The starting design is a 91-residue helical minibinder aimed at YceD, the large ribosomal RNA subunit accumulation protein from Tepidiphilus.

Target sequence: MSQNVIVSDPLAFARDAASLSGEFGSAELPRLAASSLELGAVRWHVSGLRLEDGRAALEVSAQGVAVLRCERCLEPMDWVFAVARRLSLYRADELIPDEELEDESCDAIHFAGTIDVASLVEDEILLELPVFARHEVCEPPGPWEAGEKPSPFAVLAQLKRS

Starting design: NEEEARRKRFIKRLLKRFIKLIKEIIELLSPEDDDEEERKRRKRHAAEALQKIEDKFKKLIKESDDDDPDIKDLFNKLQDLFREAYDLLDQ

Folding the sequences together gives this model.
Amino acid sequence: MSQNVIVSDPLAFARDAASLSGEFGSAELPRLAASSLELGAVRWHVSGLRLEDGRAALEVSAQGVAVLRCERCLEPMDWVFAVARRLSLYRADELIPDEELEDESCDAIHFAGTIDVASLVEDEILLELPVFARHEVCEPPGPWEAGEKPSPFAVLAQLKRS
Amino acid sequence: NEEEARRKRFIKRLLKRFIKLIKEIIELLSPEDDDEEERKRRKRHAAEALQKIEDKFKKLIKESDDDDPDIKDLFNKLQDLFREAYDLLDQ
């Protein structure tokens, strides 16, 4: 069953410090589902807040497991994800200031009257999708018989968590 | 329109993620290696990661509106970072 979860008034949602939570699957997250071999249930939470400068914002979190194809060995691999992001809200006709590039803890997004929660959650997960998905330890297929080596992607994934 | 503005914002955020990843790769190519074989392994893995980021970047730009000045600025920053990272790989 596909769910349609909408924040109909994002500025009021932020002003009132409202929150919503739930679970999505492949039906609600078609871009993420298309990027994976399988997609488990995605638990999500969205809450509103005001930033120090008064700007309306959302805090978005989501966690779950997607099965990806390892780009080294070509076998399935689990991608356990837990994303959390603070998003400042701009109307579609507002200019987002360049200084938002300096704030690594908060990104800016446009909205057009309402916010589709599934699309919002999906964007945040897709932004964290591994560029080069690999098991920490695996071998390439074919004639390569060498032993397993640590992957630089495992190091990069640890750095992303900091 | 609103959907196009959202797409442009997603693309800008993805490009900023690529910038961050390449900067992290540049840091991993630190000249403080004690072991030449370990340095060769790190360089090989860094080259694979950079190629994958570059392939995704080129596909994204081809499929995206390339007239946005913020996207062009991020594109130029990415090209400079790719050059820096590849220069480090050649050392």

The binder's first helix lays Phe10 and Leu14 against the target's helical Leu127, flanked by Arg13 and Arg17. Its second helix faces a target loop that includes Val131 and Phe132. All structures and binding effects here are computed from modelled interfaces, and none has been measured. Each step makes one or more swaps in the parent, meaning the best binder so far.

What does Ala49→Tyr do in the second helix? It is predicted to be very helpful, and this design becomes the parent. Alanine touched the target's Phe153, whereas tyrosine rests against Phe132. A large ring can bury much more surface than a methyl group, which probably suits this aromatic part of the loop.

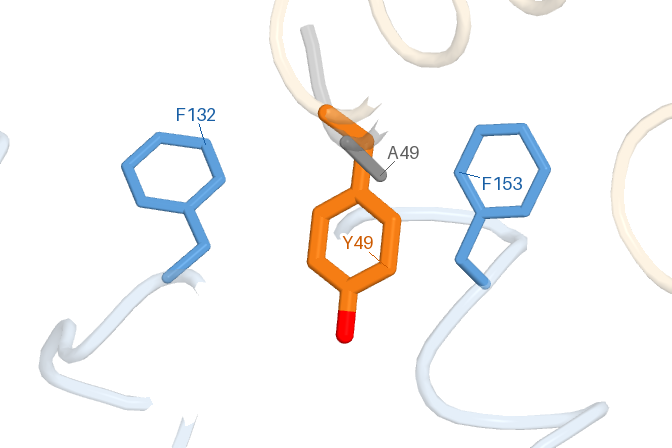
Ala49→Tyr beside target Phe132 and Phe153, with the old side chain gray, the new one orange and target residues blue. In every panel, a dashed line is a polar contact in that particular model; the text counts only contacts that most of the models share.

How does the binder fare with Arg9→Tyr, Leu28→Phe, Glu48→Asn and Lys56→Met? The set is predicted to be very harmful, so the parent stays. Tyr9 hydrogen-bonds to target Glu124, and Phe28 trades target Phe153 for Pro152 and Leu156. However, Met56 only grazes target Val131, and the binder moves, taking its Arg17 off target Glu128. No single swap can be blamed.

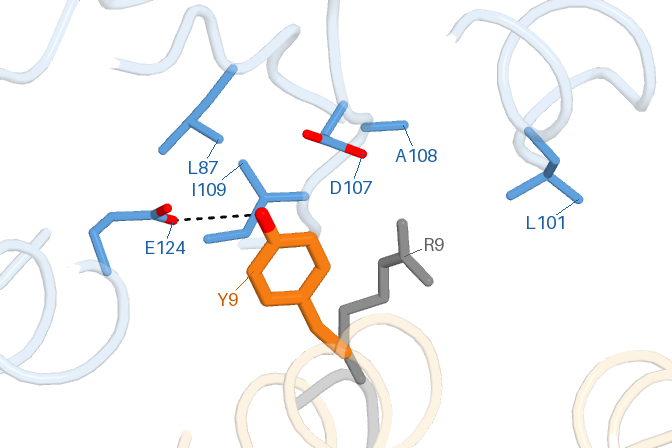
Arg9→Tyr with target Leu87, Ala108, Ile109 and Glu124.

What about His45→Glu in the second helix? This is predicted to be harmless, though no improvement, and is not kept. Histidine lay along target Ser151, Pro152 and Phe153. Glutamate gives up the proline, hydrogen-bonds to the serine and forms a salt bridge with target Arg134. Exposed charge pairs compete with water, which may be why this one adds nothing.

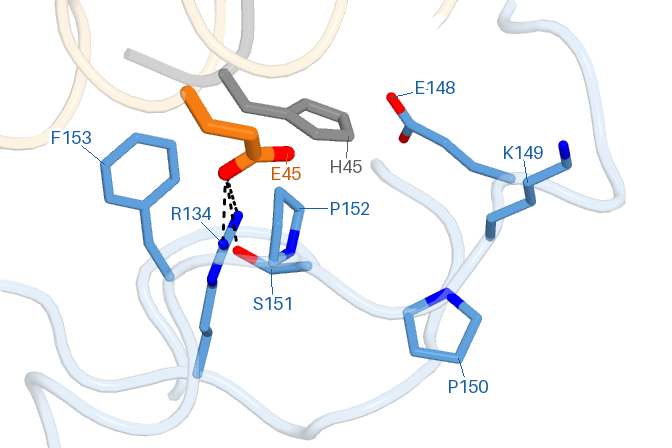
His45→Glu with target Arg134, Ser151, Pro152 and Phe153.

What follows from Arg6→Glu, Arg13→Leu, Arg17→Lys and Ala46→Gly? Together they are predicted to be very harmful and are dropped. Binder Arg13 formed salt bridges with target Asp107 and Glu124, which leucine cannot do. Lys17 preserves the hydrogen bonds to the target backbone, while Gly46 loses target Phe153 and may loosen its own helix. The missing salt bridges are a plausible cause, but are not isolated here.

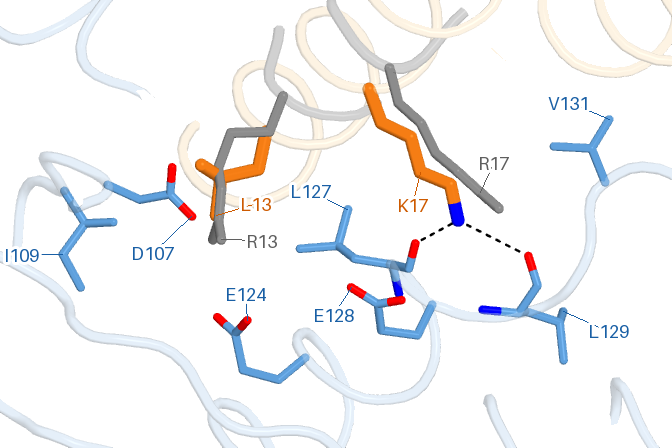
Arg13→Leu and Arg17→Lys with target Asp107, Glu124, Leu127 and Leu129.

Suppose the first helix takes Arg13→Asp and Lys16→Gln: what then? The pair is predicted to be very harmful, and the parent stands. The binder can no longer be placed reliably, so its new contacts are unknown. Lys16 had only brushed target Leu101, making the charge reversal the likelier cause: aspartate would face the target's acidic Asp107 and Glu124.

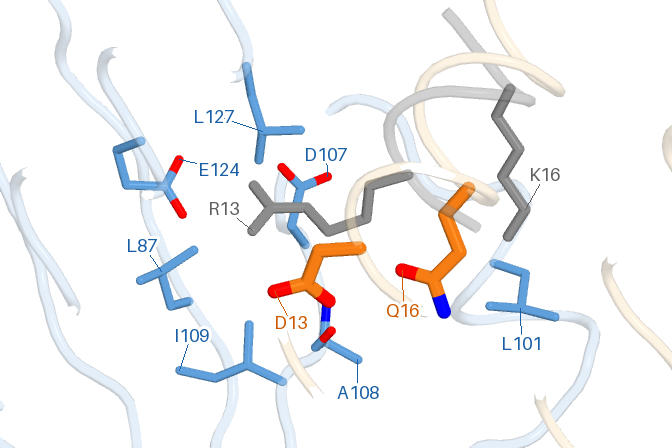
Arg13→Asp and Lys16→Gln with target Leu101, Asp107 and Glu124.

What is the effect of Arg17→Leu alone? It is predicted to be harmful and is discarded. Arginine hydrogen-bonded to the backbone of target Leu127 and Leu129 and lay against Glu128, but leucine just skims Leu127. Backbone carbonyls at the end of a helix need hydrogen-bond donors, and leucine's side chain has none, which probably explains the loss.

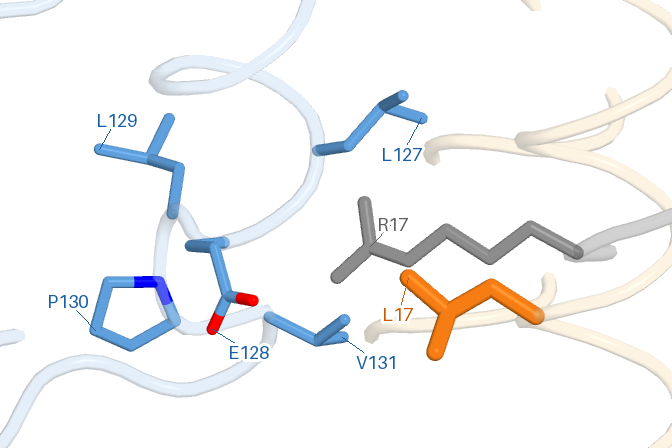
Arg17→Leu with target Leu127, Glu128 and Leu129.

Where do Ala5→Val, Leu28→Ile, Asp70→Gln and Asp73→Tyr lead? This combination is predicted to be helpful and becomes the parent. The binder resettles, with Val5 newly meeting target His110, Phe111 and Ala112, although Ile28 leaves Phe153.

In the binder's third helix, neither aspartate had a lasting contact. Now Gln70 hydrogen-bonds to target Asp98 and the Ile96 backbone, Tyr73 does so to Glu102, and both touch Leu101. Removing negative charge opposite an acidic helix may contribute, but the credit belongs to the group.

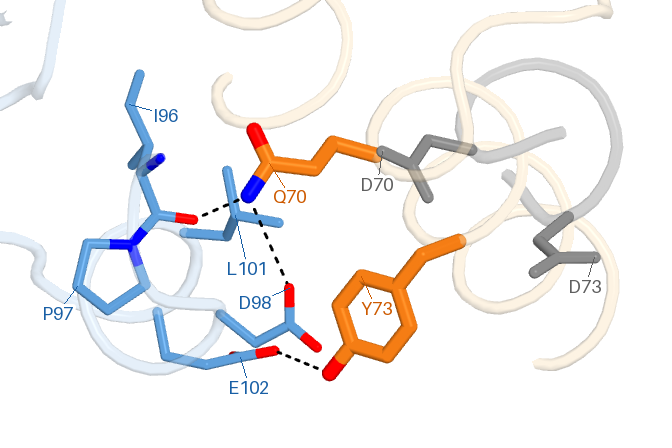
Asp70→Gln and Asp73→Tyr with target Ile96, Asp98, Leu101 and Glu102.

How do Glu2→Asn and Phe10→His work out in the first helix? They are predicted to be very harmful and are left behind. Asn2 stays beside target Ala112 and adds a backbone hydrogen bond. Phe10 covered target Asp123, Leu126 and Leu127, but histidine retains only Leu127 as the binder shifts. A polar ring on this greasy patch is the likelier culprit, though it is not tested alone.

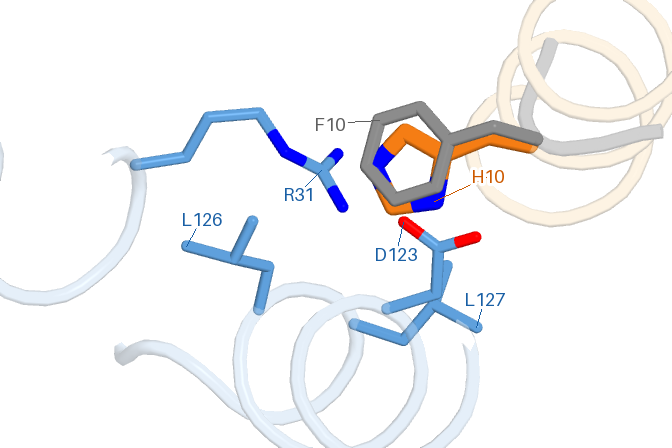
Phe10→His with target Asp123, Leu126 and Leu127.

What comes of Val5→Leu, Lys16→Arg, Tyr73→Met and Lys77→Asn? The prediction is that they are harmless, and the parent is unchanged. Leu5 extends valine's contacts to target Ala92. Arg16 loses lysine's backbone hydrogen bonds and its salt bridge to target Asp107, while Met73 and Asn77 both release target Glu102. A new salt bridge from binder Arg6 to target Asp123 may compensate, but the contacts do not fully explain the tie.

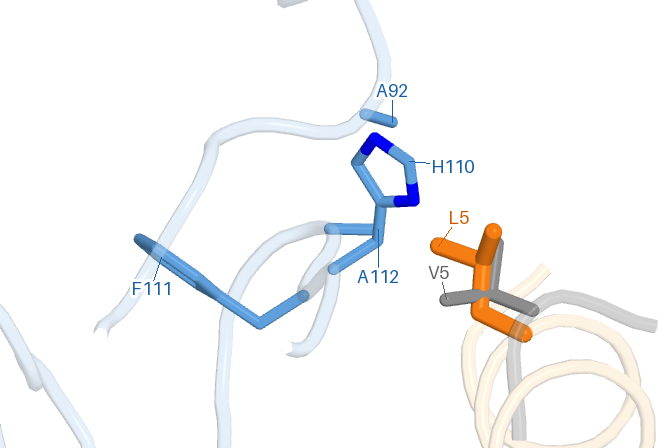
Val5→Leu with target Ala92, His110, Phe111 and Ala112.

What happens with Arg13→Gln by itself? The swap is predicted to be harmful and is not retained. Glutamine still lies against target Asp107 and Leu127, but the salt bridges to Asp107 and Glu124 disappear, as does binder Lys16's bridge to Asp107. Together with the leucine and aspartate results, this suggests that position 13 needs positive charge, even with the target's Arg85 nearby.

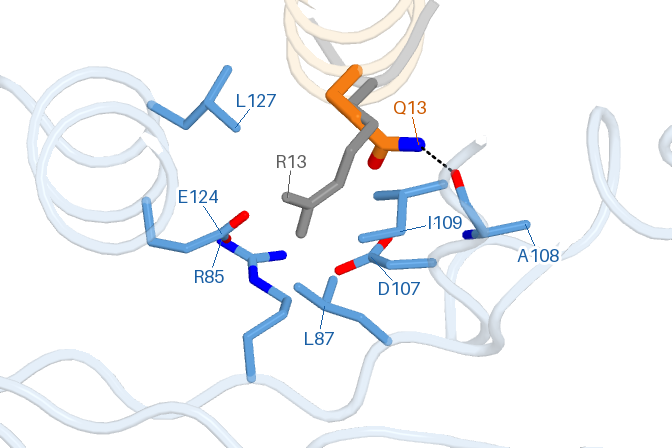
Arg13→Gln with target Arg85, Asp107, Glu124 and Leu127.

And Val5→Ala, near the start of the first helix? Its predicted effect is harmless, with no gain, so valine stays. Alanine loses target His110, Phe111 and Ala112, while the binder adjusts and its Arg9 finds a salt bridge with target Glu100. Valine's contacts therefore seem dispensable or easily replaced.

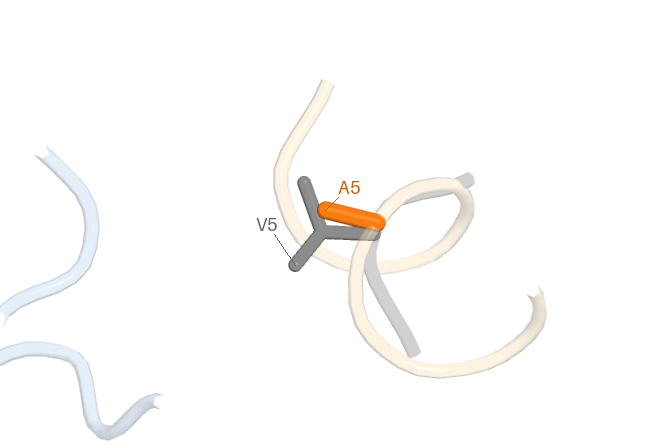
Val5→Ala, with the old binder overlaid on the new placement and no target residue near enough to draw.

What does Val5→Ile do at the same spot? It too is predicted to be harmless and is not adopted. Of valine's partners, isoleucine keeps only target His110, and binder Ile28 picks up target Leu156 as the fit changes. Position 5 appears to accept several aliphatic sizes.

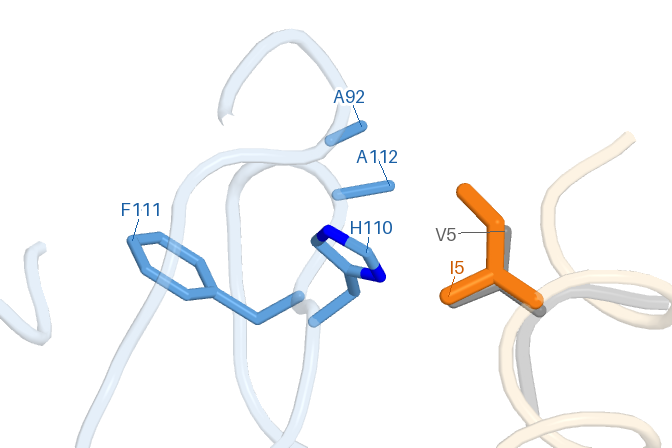
Val5→Ile with target His110, Phe111 and Ala112.

How does the design respond to Arg6→Ser, Phe10→Tyr, Lys12→Arg and Gln70→Leu? As a set they are predicted to be harmless, leaving the parent in place. Tyr10 covers the same target residues as phenylalanine. Ser6 loses a salt bridge to target Asp116, while Arg12 gains a hydrogen bond to His110. Leu70 stays against target Ile96 and Leu101 without glutamine's hydrogen bonds, suggesting that those are optional.

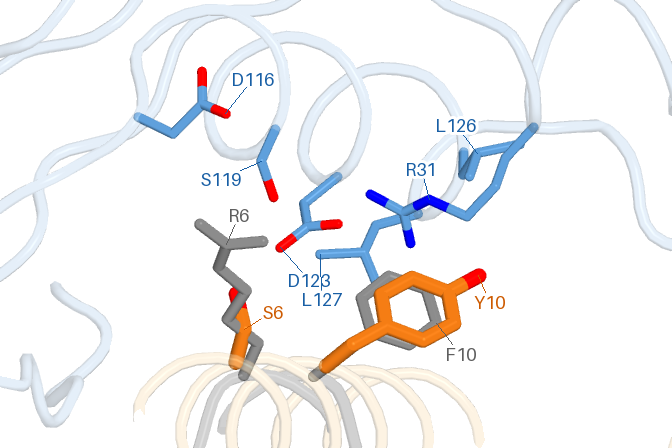
Phe10→Tyr and Arg6→Ser with target Asp116, Ser119, Asp123, Leu126 and Leu127.

What if Arg17→Lys is made alone? The design holds level, so the swap is predicted to be harmless, and arginine is kept. Lysine leaves target Glu128 but still hydrogen-bonds to the backbone of Leu127 and Leu129. Since leucine fared worse here, a long, positively charged donor seems to be what counts.

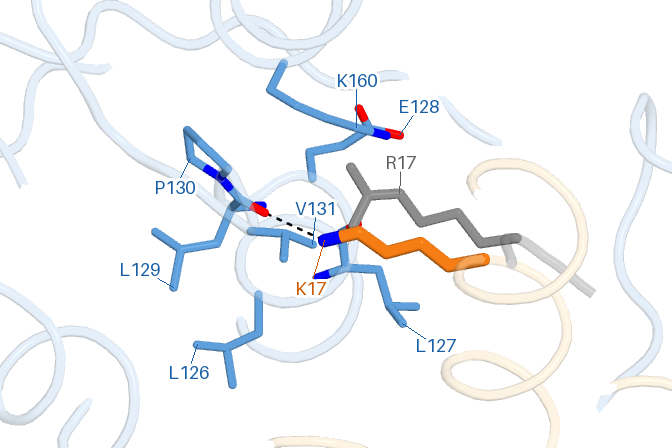
Arg17→Lys with target Leu127, Glu128 and Leu129.

How does Phe10→Leu compare? It is predicted to be harmless, without displacing the parent. Leucine keeps target Asp123 but loses Leu126 and Leu127, while binder Arg6 gains bonds to target Ser119 and Asp123. A ring is evidently not required. Histidine also lost contacts, in a design that did far worse, so polarity may matter more than coverage.

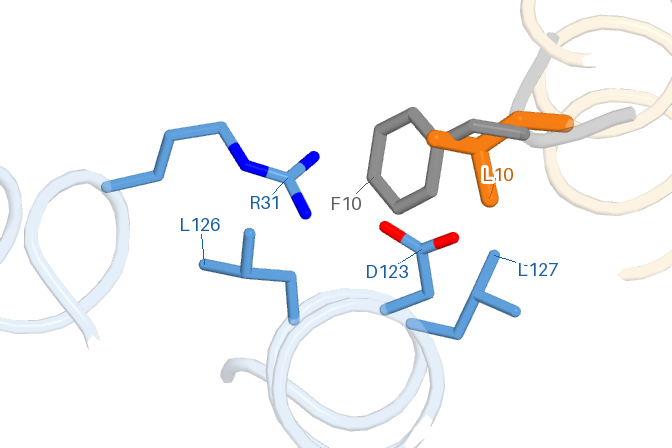
Phe10→Leu with target Asp123, Leu126 and Leu127.

What do Leu74→Tyr and Phe75→Ala bring about in the third helix? They are predicted to be helpful, and both pass into a new parent. Tyr74 keeps leucine's contact with target Leu101 and adds a hydrogen bond to its backbone. Position 75 has no lasting target contact before or after. Tyrosine offers the more direct explanation, but alanine could help by altering how the binder's helices fit together.

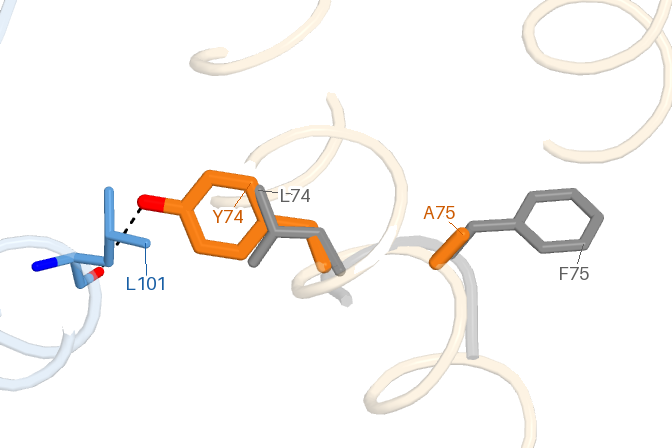
Leu74→Tyr and Phe75→Ala with target Leu101.

What results from Val5→Tyr, Leu21→Phe, Gln70→Phe and Tyr73→Ser? These swaps are predicted to be very harmful and are set aside. Phe21 improves on leucine's slight contact with target Val131, but Tyr5 loses target His110 and Phe111, Phe70 merely brushes Ile96, and Ser73 abandons Asp98, Leu101 and Glu102. Positions 5 and 73 have lost contacts before without penalty, so the damage may be cumulative or come from the bulky rings displacing the binder.

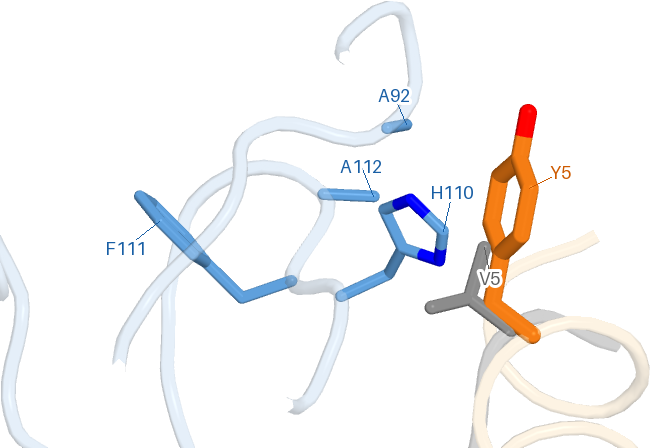
Val5→Tyr with target Ala92, His110, Phe111 and Ala112.

What about Asp33→Arg, in a binder loop, together with His45→Glu? The pair is predicted to be harmless and is not carried forward. Neither position touches the target consistently in this parent, before or after the swaps, which probably explains why so little changes.

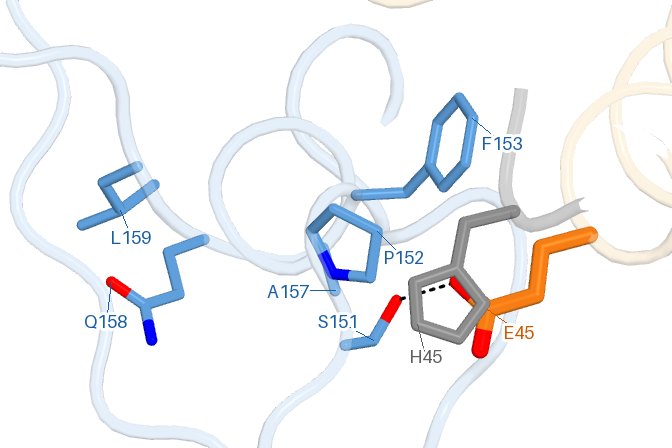
His45→Glu with target Ser151, Pro152 and Phe153.

The best design overall carries Ala5→Val, Leu28→Ile, Ala49→Tyr, Asp70→Gln, Asp73→Tyr, Leu74→Tyr and Phe75→Ala. It is predicted to bind far better than the start, with a confidently modelled interface.

Final design: NEEEVRRKRFIKRLLKRFIKLIKEIIEILSPEDDDEEERKRRKRHAAEYLQKIEDKFKKLIKESDDDDPQIKYYANKLQDLFREAYDLLDQ

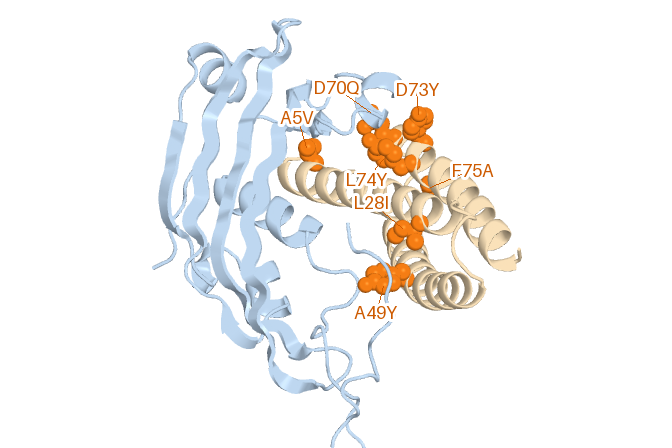
The whole final complex, with the target pale blue, the binder pale orange and side chains that differ from the start shown as orange spheres.

What, then, does this target want? In the binder's first helix, the predictions favor arginine at 13, paired with target Asp107 and Glu124, and arginine or lysine at 17, donating hydrogen bonds to the backbone around target Leu127. Position 10 suits a largely hydrophobic side chain near target Leu126 and Leu127, whether phenylalanine, tyrosine or leucine.

In the second helix, they favor tyrosine at 49 against target Val131 and Phe132, the only gain traced to a single swap. In the third, they favor Gln70, Tyr73 and Tyr74 around target Leu101 and its acidic neighbors, although these arrived alongside other swaps. Binder positions 5 and 45 look more forgiving.

The predictions argue against neutral or acidic residues at binder position 13 and a purely hydrophobic one at 17. Less certainly, they disfavor histidine at 10 and introducing bulky rings at 5, 21 and 70 while shrinking 73.